Design review of a minibinder against RimM

The target was ribosome maturation factor RimM from Aeriscardovia aeriphila: MPRTDNLENLVRVCVIGRAQGLHGEVNVLSYTDSPDERFARGSELVDGGGRTYRVRSARQFKRRWILKFSGVSDRNAAEALNGTTLYAEQTYENESEEDDVDEGIYYEDLIGMRAQLADGTNLGEVTDVQEAPAQLLLVVREPQGHESLVPYVEAIVPDVDLDNRILTLDPPAGLLQEH

The starting design was a 94-residue minibinder: SSYIPRLLLEVRFTLSNGTDMEIRVMQYGPNRFRAILFLDGEEEAKYPLTKSLDELDPVMVEGLKDVYRDYEGFTKSDLEEVLRKFKEALRRAQ

Modelled complex:
């Protein structure tokens, strides 16, 4: 008698909806707080009957997730999955993510940093960070008091020195009032 | 999230039917990358985060094939060319 206690450690990830297109894609209603991990290529999800589904591709369109599973290659196969609830093993706080301490820079860490050119010319101070859909914008208060919006992208902010609290900027002409 | 995304690379390609395609790769941390696909300036797809740039290659191969299969006017020649451009851009970004 196979044991079923594996199902007791599963959490609901999504419900398969209608087929998308003709080539095996399905819309899913996501219940997971971690869709980038649960829907990553190669991830395995299981249904209530124990069938395993391996994610071949996934994409988000607006607020919808669209998945394609290995072995599901046409609309008929995709439609047969409509209404299927999929589960994955419950994820506790991931110790490997905590062991990977190089997670980048938090925006609160940028506030108060001194902005300068590579040659050390003072451009001002970061006073705020604004979130925009495609990028963050740094609010840089120039020494004369003007506040300029500086996109936080590598081309414009090539170096961030958190230890010395210095941002090195390479701004295009006109991005800053005095430069 | 409190991550600060950075634009790493951008591939632009005009399909044979005149549609402008753009692929952006964003970095959200040392091991957090995402490809985003635009058609005529409109976001078409965000792909799941990967832990390396190398992993974006198979993600975008499958993602562009999915769009190719369902998008009128996206030819096989277009698919081959945009994949070539994307793979080259990934290589240069490493």
């Amino acid at each position: 008698m196979p044991r079923t206690d594996n199902l007791e450690n599963l959490v609901r990830v999504c419900v398969i909806g209608r087929a998308q297109g003709l080539h095996g894609e399905v819309n899913v209603l996501s219940y997971t707080d971690s869709p980038d991990e649960r829907f990553a290529r190669g991830s395995e999800l299981v249904d209530g009957g124990g069938r395993t589904y391996r994610v071949r591709s996934a994409r988000q369109f607006k607020r919808r997730w669209i998945l394609k599973f290995s072995g599901v290659s046409d609309r008929n196969a995709a439609e047969a999955l409509n209404g299927t609830t999929l589960y994955a093993e419950q994820t506790y706080e991931n110790e490997s993510e905590e062991d990977d301490v190089d997670e980048g820079i938090y925006y609160e860490d940028l506030i108060g940093m001194r902005a300068q050119l590579a040659d050390g010319t003072n451009l001002g101070e970061v006073t705020d960070v604004q979130e925009a859909p495609a990028q963050l914008l740094l609010v840089v208060r120039e020494p004369q008091g003007h506040e300029s919006l500086v996109p936080y992208v590598e081309a414009i902010v090539p170096d961030v020195d958190l230890d010395n609290r210095i941002l090195t900027l390479d701004p295009p002409a006109g991005l800053l009032q005095e430069h | 999230s409190s991550y600060i995304p950075r634009l790493l690379l951008e591939v632009r390609f005009t399909l044979s039917n005149g549609t402008d395609m753009e692929i952006r790769v964003m970095q959200y941390g040392p091991n957090r990358f995402r490809a985003i696909l635009f058609l005529d300036g409109e976001e078409e797809a965000k792909y799941p985060l990967t832990k390396s740039l190398d992993e974006l290659d198979p993600v975008m191969v499958e993602g562009l094939k999915d769009v190719y299969r369902d998008y009128e006017g996206f030819t096989k020649s277009d698919l081959e060319e945009v994949l070539r451009k994307f793979k080259e851009a990934l290589r240069r970004a490493q």

The site spanned strands, loops and helices of RimM. In the starting model, the binder's fourth strand and the loop after it lay against target Ala58, Arg59, Gln60, Trp65 and Asp36. Its first helix ran past target Arg41, Arg56, Lys68, Glu25 and His23, a surface of mixed charge. Its N-terminal loop reached a more hydrophobic patch around target Ile105, Tyr106, Leu110 and Tyr152.

All structures and outcomes described here were computed predictions, not measurements. Each candidate carried one or more replacements in the binder and was compared with the working design, the best found up to that point.

1. Asp66Glu, in the first helix, ranked worse than the starting design. Aspartate had formed a hydrogen bond with target Ser57 and a salt bridge with target Lys68, despite lying near the like-charged target Glu25. The longer glutamate rested against Glu25 and Lys68 but made neither polar interaction. It probably kept the repulsion while losing what had offset it.

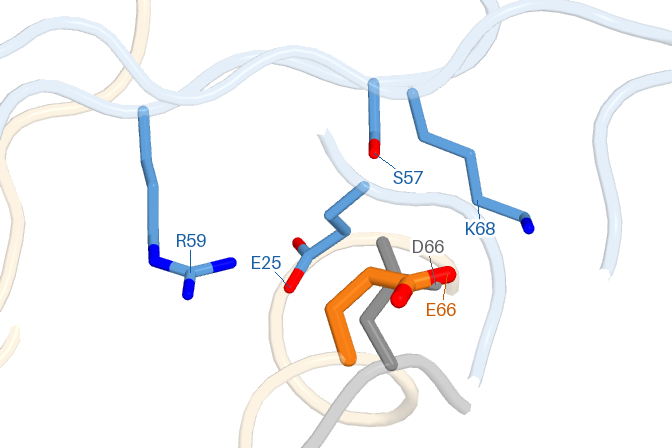
Asp66Glu beside target Glu25, Ser57, Arg59 and Lys68, with the old side chain gray, the new one orange and target residues blue. Dashes in these pictures mark polar contacts in a single prediction; the text follows the consensus of the predictions, so the two can differ.

2. Ser2Val, in the N-terminal loop, ranked far better and became the working design. Serine had only grazed target Ile105, whereas valine nestled against target Leu110, Leu136 and Tyr152. The pose shifted: binder Ser1 gained a backbone hydrogen bond with target Ile105, binder Tyr3 met target Gly104 and Tyr106, and binder Ile4 left target Leu110 and Tyr152. A nonpolar side chain on this hydrophobic patch likely anchored the loop.

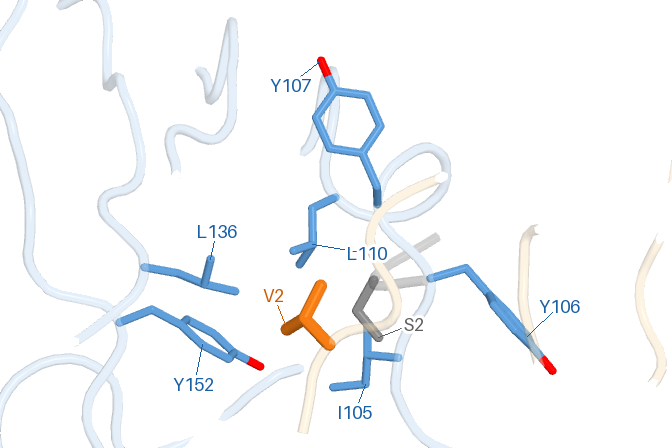
Ser2Val near target Leu110, Leu136 and Tyr152, with the old binder laid onto the new pose.

3. Val2Lys underperformed in silico, so valine stayed. Lysine gave up the hydrophobic contacts and merely brushed target residues 105 to 108. The binder moved again, and its Ser1 and Tyr3 lost their backbone hydrogen bonds to the target. Like serine, a charged side chain seemed poorly suited to holding the loop on this patch.

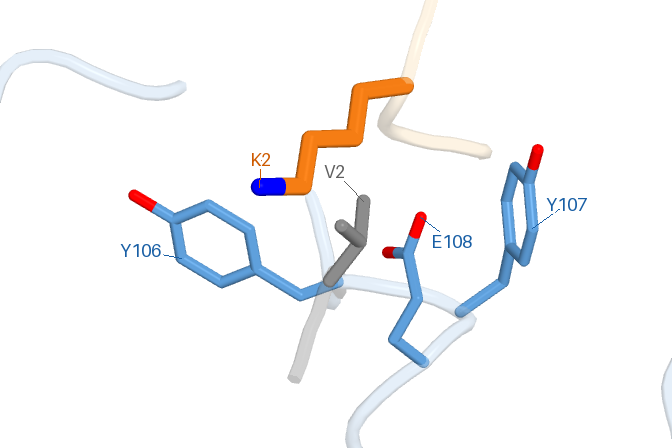
Val2Lys near target Tyr106, Tyr107 and Glu108, with the old binder laid onto the new pose.

4. Asp70Glu, in the first helix, outperformed the working design in silico and was carried forward. Aspartate had simply sat near the like charge of target Glu25. Glutamate remained near it, but also lay against target Gly21 and His23 and formed hydrogen bonds with the backbone of target Leu22 and His23 and with the His23 side chain. One extra methylene apparently brought the carboxylate within reach of this loop.

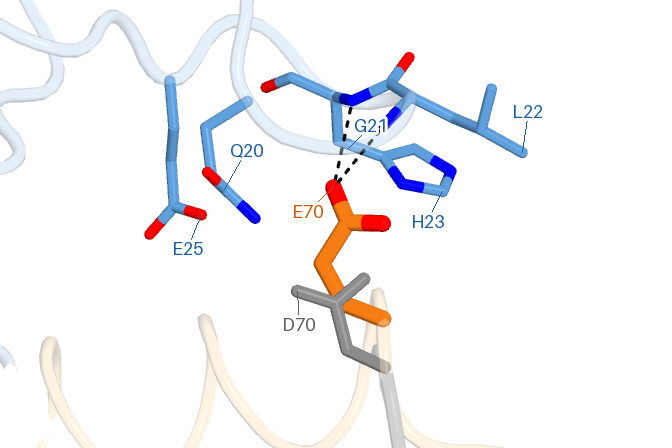
Asp70Glu with target Gly21, Leu22, His23 and Glu25.

5. Asp66Ile left the ranking about the same and was not adopted. Aspartate's hydrogen bond to target Ser57 gave way to packing against target Glu25 and Lys68, and the like-charge pairing with Glu25 disappeared. Loss and relief may have cancelled, which would explain why isoleucine was tolerated where the still acidic glutamate was not.

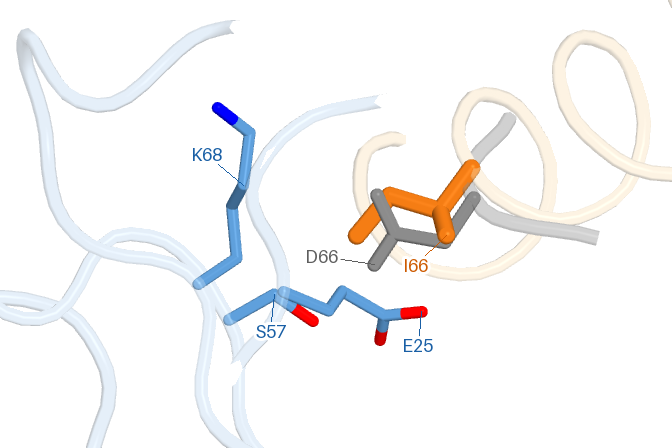
Asp66Ile with target Glu25, Ser57 and Lys68.

6. Arg32Lys + Lys46Leu + Leu49Ile + Lys51Ile ranked far worse. In the working design, Arg32 on the third strand touched target Tyr106, and Lys46 on the fourth shared a backbone hydrogen bond with target Gln60. In the following binder loop, Leu49 held target Asp36 through packing and a backbone hydrogen bond, while Lys51 had no lasting contact. The candidate could not be placed reliably on RimM, and no single replacement could be blamed.

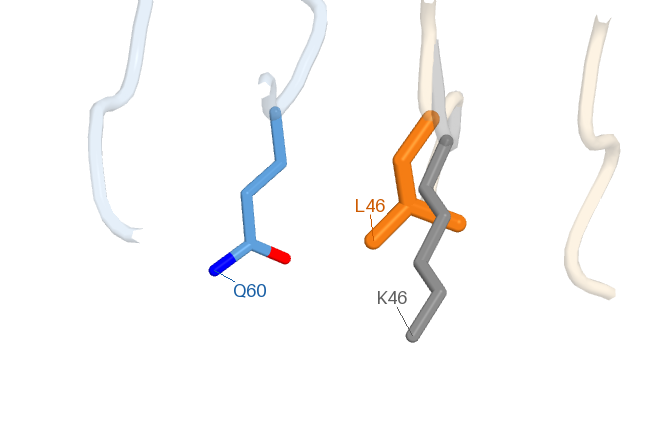
Lys46Leu beside target Gln60, with the candidate laid onto the earlier design's pose.

7. Ile4Pro + Asp66Ile + Arg69Gln + Glu72Pro ranked better, and all four entered the working design. On the helix, Ile66 again met target Glu25 and Lys68, while Gln69 kept the contact with target His23 and removed a positive charge near Lys68. In the binder's loops, Pro4 surrendered isoleucine's contacts with target Tyr107, Val129, Glu131 and Leu136, and position 72 stayed off the interface. Binder Tyr3 also lost contacts. Less charge repulsion or stiffer loops might have outweighed these losses, but the credit could not be divided, and Asp66Ile alone had been neutral.

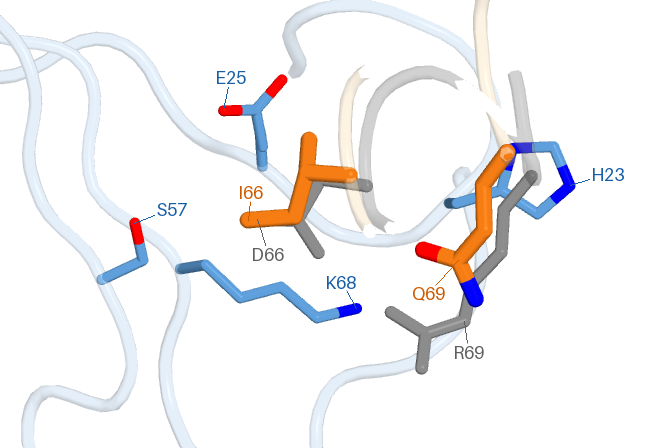
Asp66Ile + Arg69Gln with target His23, Glu25, Ser57 and Lys68.

8. With Glu62Ser, in the first helix, the design ranked worse. Glutamate had lain along target Arg56 and formed a salt bridge with it, whereas the short, neutral serine made a hydrogen bond to target Arg41. That was apparently a poor exchange, even with a new salt bridge between binder Arg32 and target Asp109.

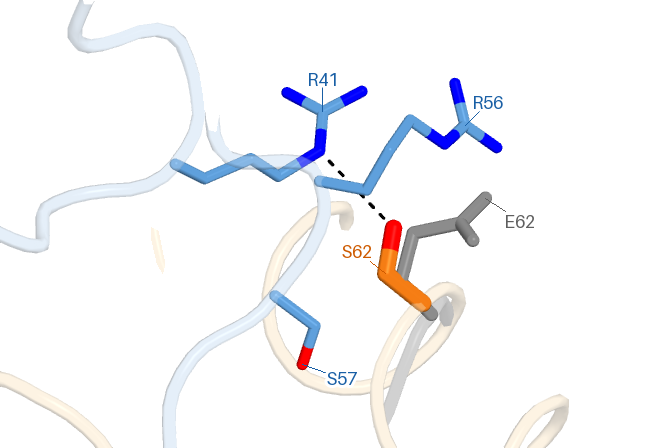
Glu62Ser with target Arg41, Arg56 and Ser57.

9. Pro48Tyr, in the loop after the fourth strand, underperformed by a wide margin in silico. Proline had fitted among target Asp36, Ala58 and Trp65, and with tyrosine no dependable binding arrangement emerged. The aromatic ring may have been too large for that space, or the loop may have needed proline's rigidity.

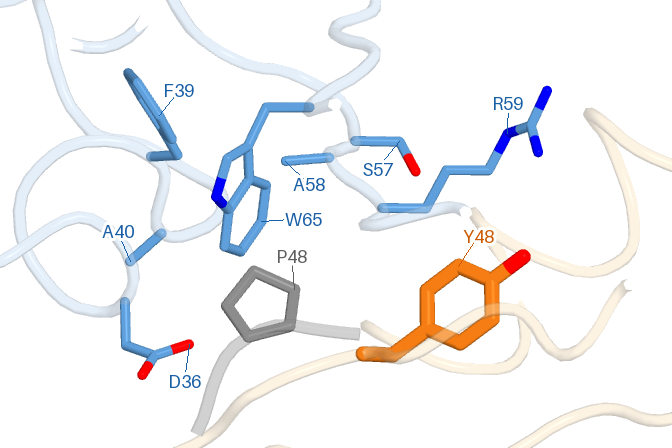
Pro48Tyr among target Asp36, Ala58 and Trp65, with the candidate laid onto the earlier design's pose.

10. Glu43Leu, on the fourth strand, ranked worse. Both side chains only skimmed target Phe61, so leucine gained no real hydrophobic packing, although binder Lys46 picked up a contact with target Gln60. The contacts did not explain the decline.

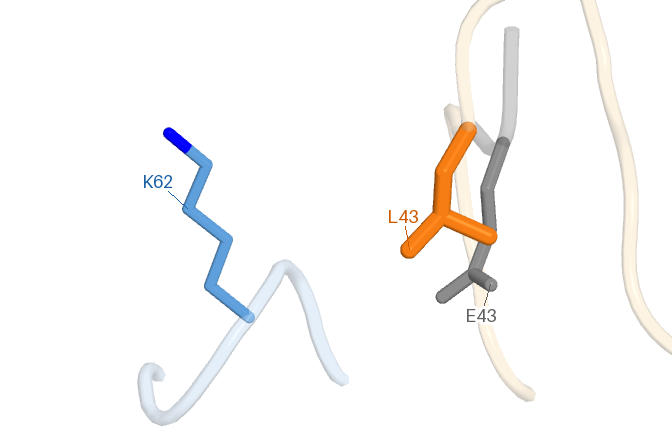
Glu43Leu with target Lys62.

11. Val2Leu ranked about level with the working design, which kept valine. By this stage valine lay against target Ile105 and Tyr152, and leucine retained both while adding target Tyr107. The patch seemed to accept either aliphatic side chain, with no evident reward for extra size.

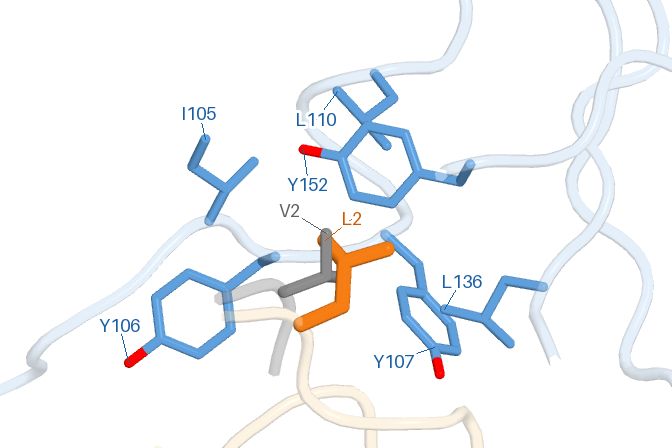
Val2Leu with target Ile105, Tyr107 and Tyr152.

12. Pro5Ser, in the N-terminal loop, made no appreciable difference in silico and was not retained. Proline had rested on target Tyr107, which serine hardly reached. Binder Pro4 took up contact with that ring, however, and binder Tyr3 met target Tyr106, so neighbouring residues may have compensated.

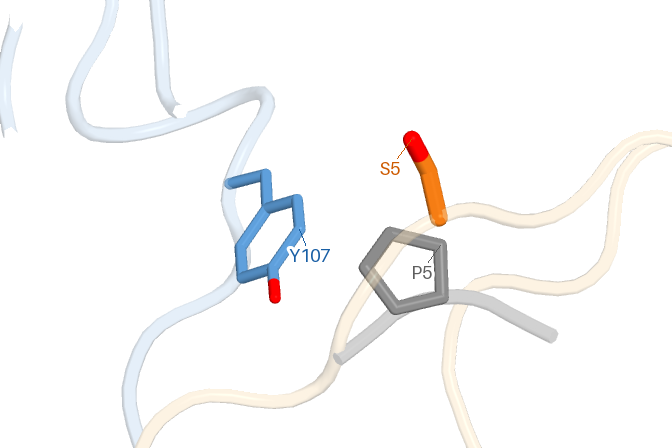
Pro5Ser beside target Tyr107.

13. The Glu70Pro candidate ranked far worse. Proline still touched target His23 but lost the contact with target Gly21 and all of glutamate's hydrogen bonds to that loop. Binder Gln69 also came away from His23. The missing bonds were a likely cause, perhaps compounded by proline distorting the helix.

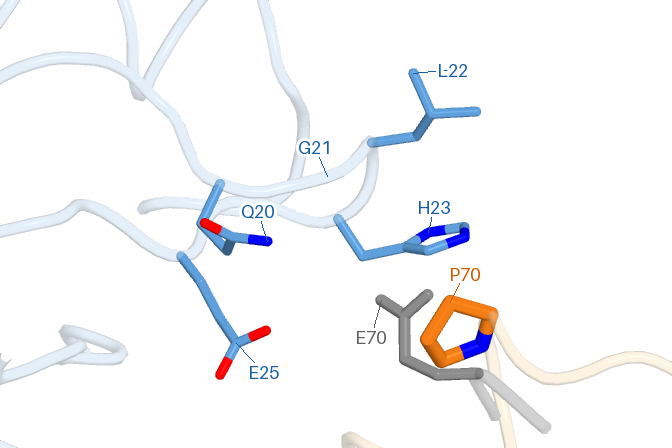
Glu70Pro with target Gly21, Leu22, His23 and Glu25.

14. Glu62Gln underperformed the working design in silico. Glutamine, nearly the same size as glutamate, preserved the packing against target Arg56 but could not form the salt bridge. Taken with the serine result, this suggested that the negative charge itself mattered at binder position 62.

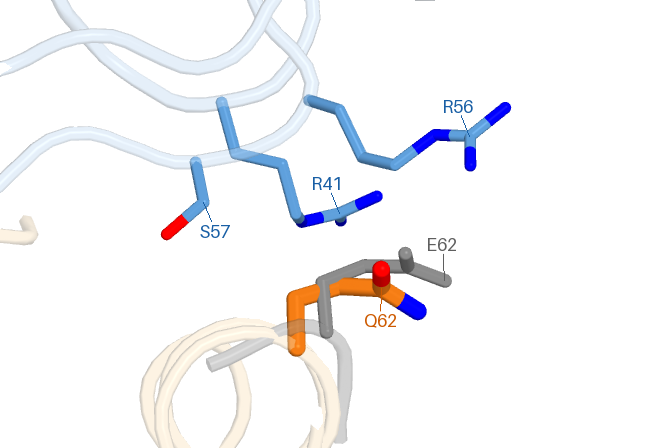
Glu62Gln with target Arg41, Arg56 and Ser57.

15. Glu70Lys ranked far worse. A positive charge might have been expected to suit nearby target Glu25, yet the prediction gave no trustworthy placement for the binder. Lysine's side chain cannot accept hydrogen bonds as a carboxylate does. As with aspartate and proline, the bonds to target Leu22 and His23 appeared to be the missing ingredient.

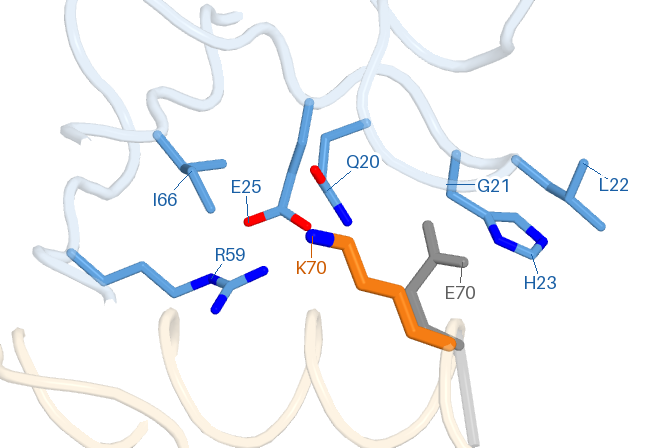
Glu70Lys near target Leu22, His23 and Glu25, with the candidate laid onto the earlier design's pose.

16. After Gln69Met, in the first helix, the ranking was essentially unchanged, and glutamine stayed. Methionine kept the packing against target His23 and added a hydrogen bond to it from its own backbone. The position appeared indifferent between these two uncharged side chains of similar length.

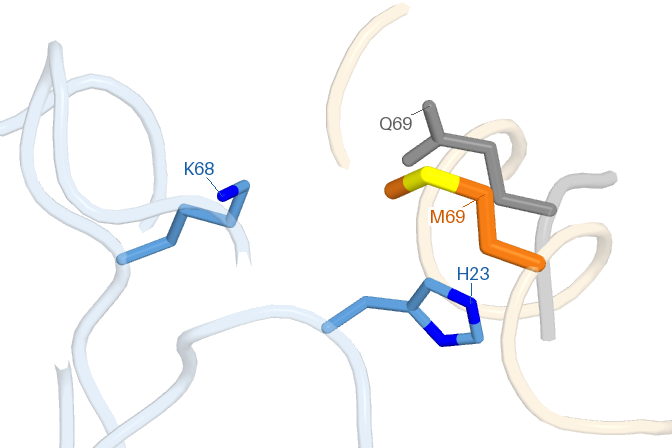
Gln69Met with target His23 and Lys68.

17. Ala45Met, on the fourth strand, underperformed heavily in silico. Both residues lay against target Arg59, and binder Glu43 gained a contact with target Phe61, so the contacts offered no clear explanation. One possibility was that the larger side chain crowded a strand lying close to the target.

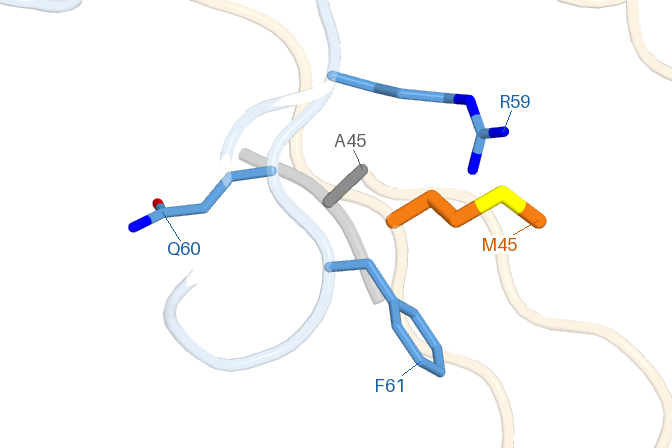
Ala45Met with target Arg59, Gln60 and Phe61.

18. Arg32Gln + Ala45His + Tyr47Phe + Pro58Asp ranked far worse. Binder Arg32 had touched target Tyr106 and formed a salt bridge with target Glu108. Binder Ala45 and Tyr47 had both met target Arg59, and Pro58 in the first helix had rested on target Arg41. No reliable complex was predicted for the candidate. Added bulk at position 45 echoed Ala45Met, but the four effects could not be separated.

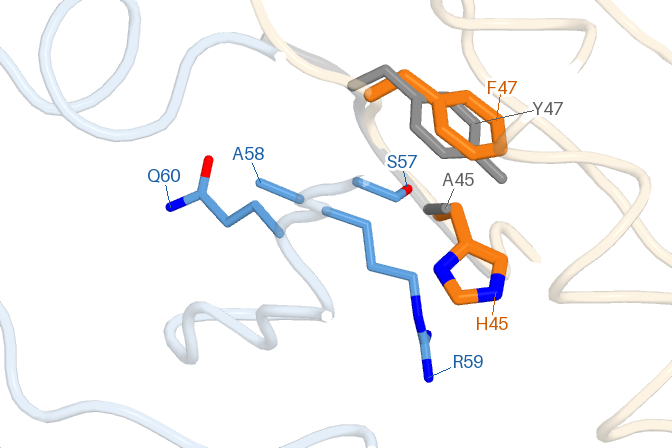
Ala45His + Tyr47Phe near target Ala58, Arg59 and Gln60, with the candidate laid onto the earlier design's pose.

The best design overall was candidate 7, which carried Ser2Val + Ile4Pro + Asp66Ile + Arg69Gln + Asp70Glu + Glu72Pro. It ranked far better than the start, and its interface was predicted with confidence.

Its sequence was: SVYPPRLLLEVRFTLSNGTDMEIRVMQYGPNRFRAILFLDGEEEAKYPLTKSLDELDPVMVEGLKIVYQEYPGFTKSDLEEVLRKFKEALRRAQ

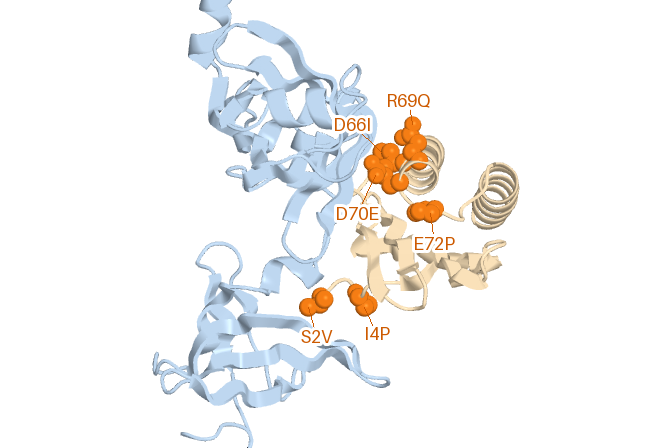
The whole final complex, with the target pale blue, the binder pale orange and side chains that differ from the start as orange spheres.

The predictions favored a binder that held RimM in three places. At the hydrophobic patch around target Ile105 and Tyr152, they preferred valine or leucine at binder position 2 over serine or lysine. Along the binder's helix, they favored glutamate at 62 to pair with target Arg56, and glutamate at 70 to reach the target loop from Gly21 to His23. Isoleucine at 66 and glutamine or methionine at 69 were acceptable on the mixed-charge surface between them.

At the third place, around target Asp36, Arg59 and Trp65, the predictions favored leaving the binder's fourth strand and following loop intact, with a small Ala45, a compact Pro48 and the backbone hydrogen bonds of Lys46 and Leu49. Every candidate that altered this stretch ranked worse. The choices to avoid, by these predictions, were bulky side chains at binder positions 45 and 48, leucine at 43, glutamate at 66, loss of the charge at 62, and shortening or removing the acidic side chain at 70.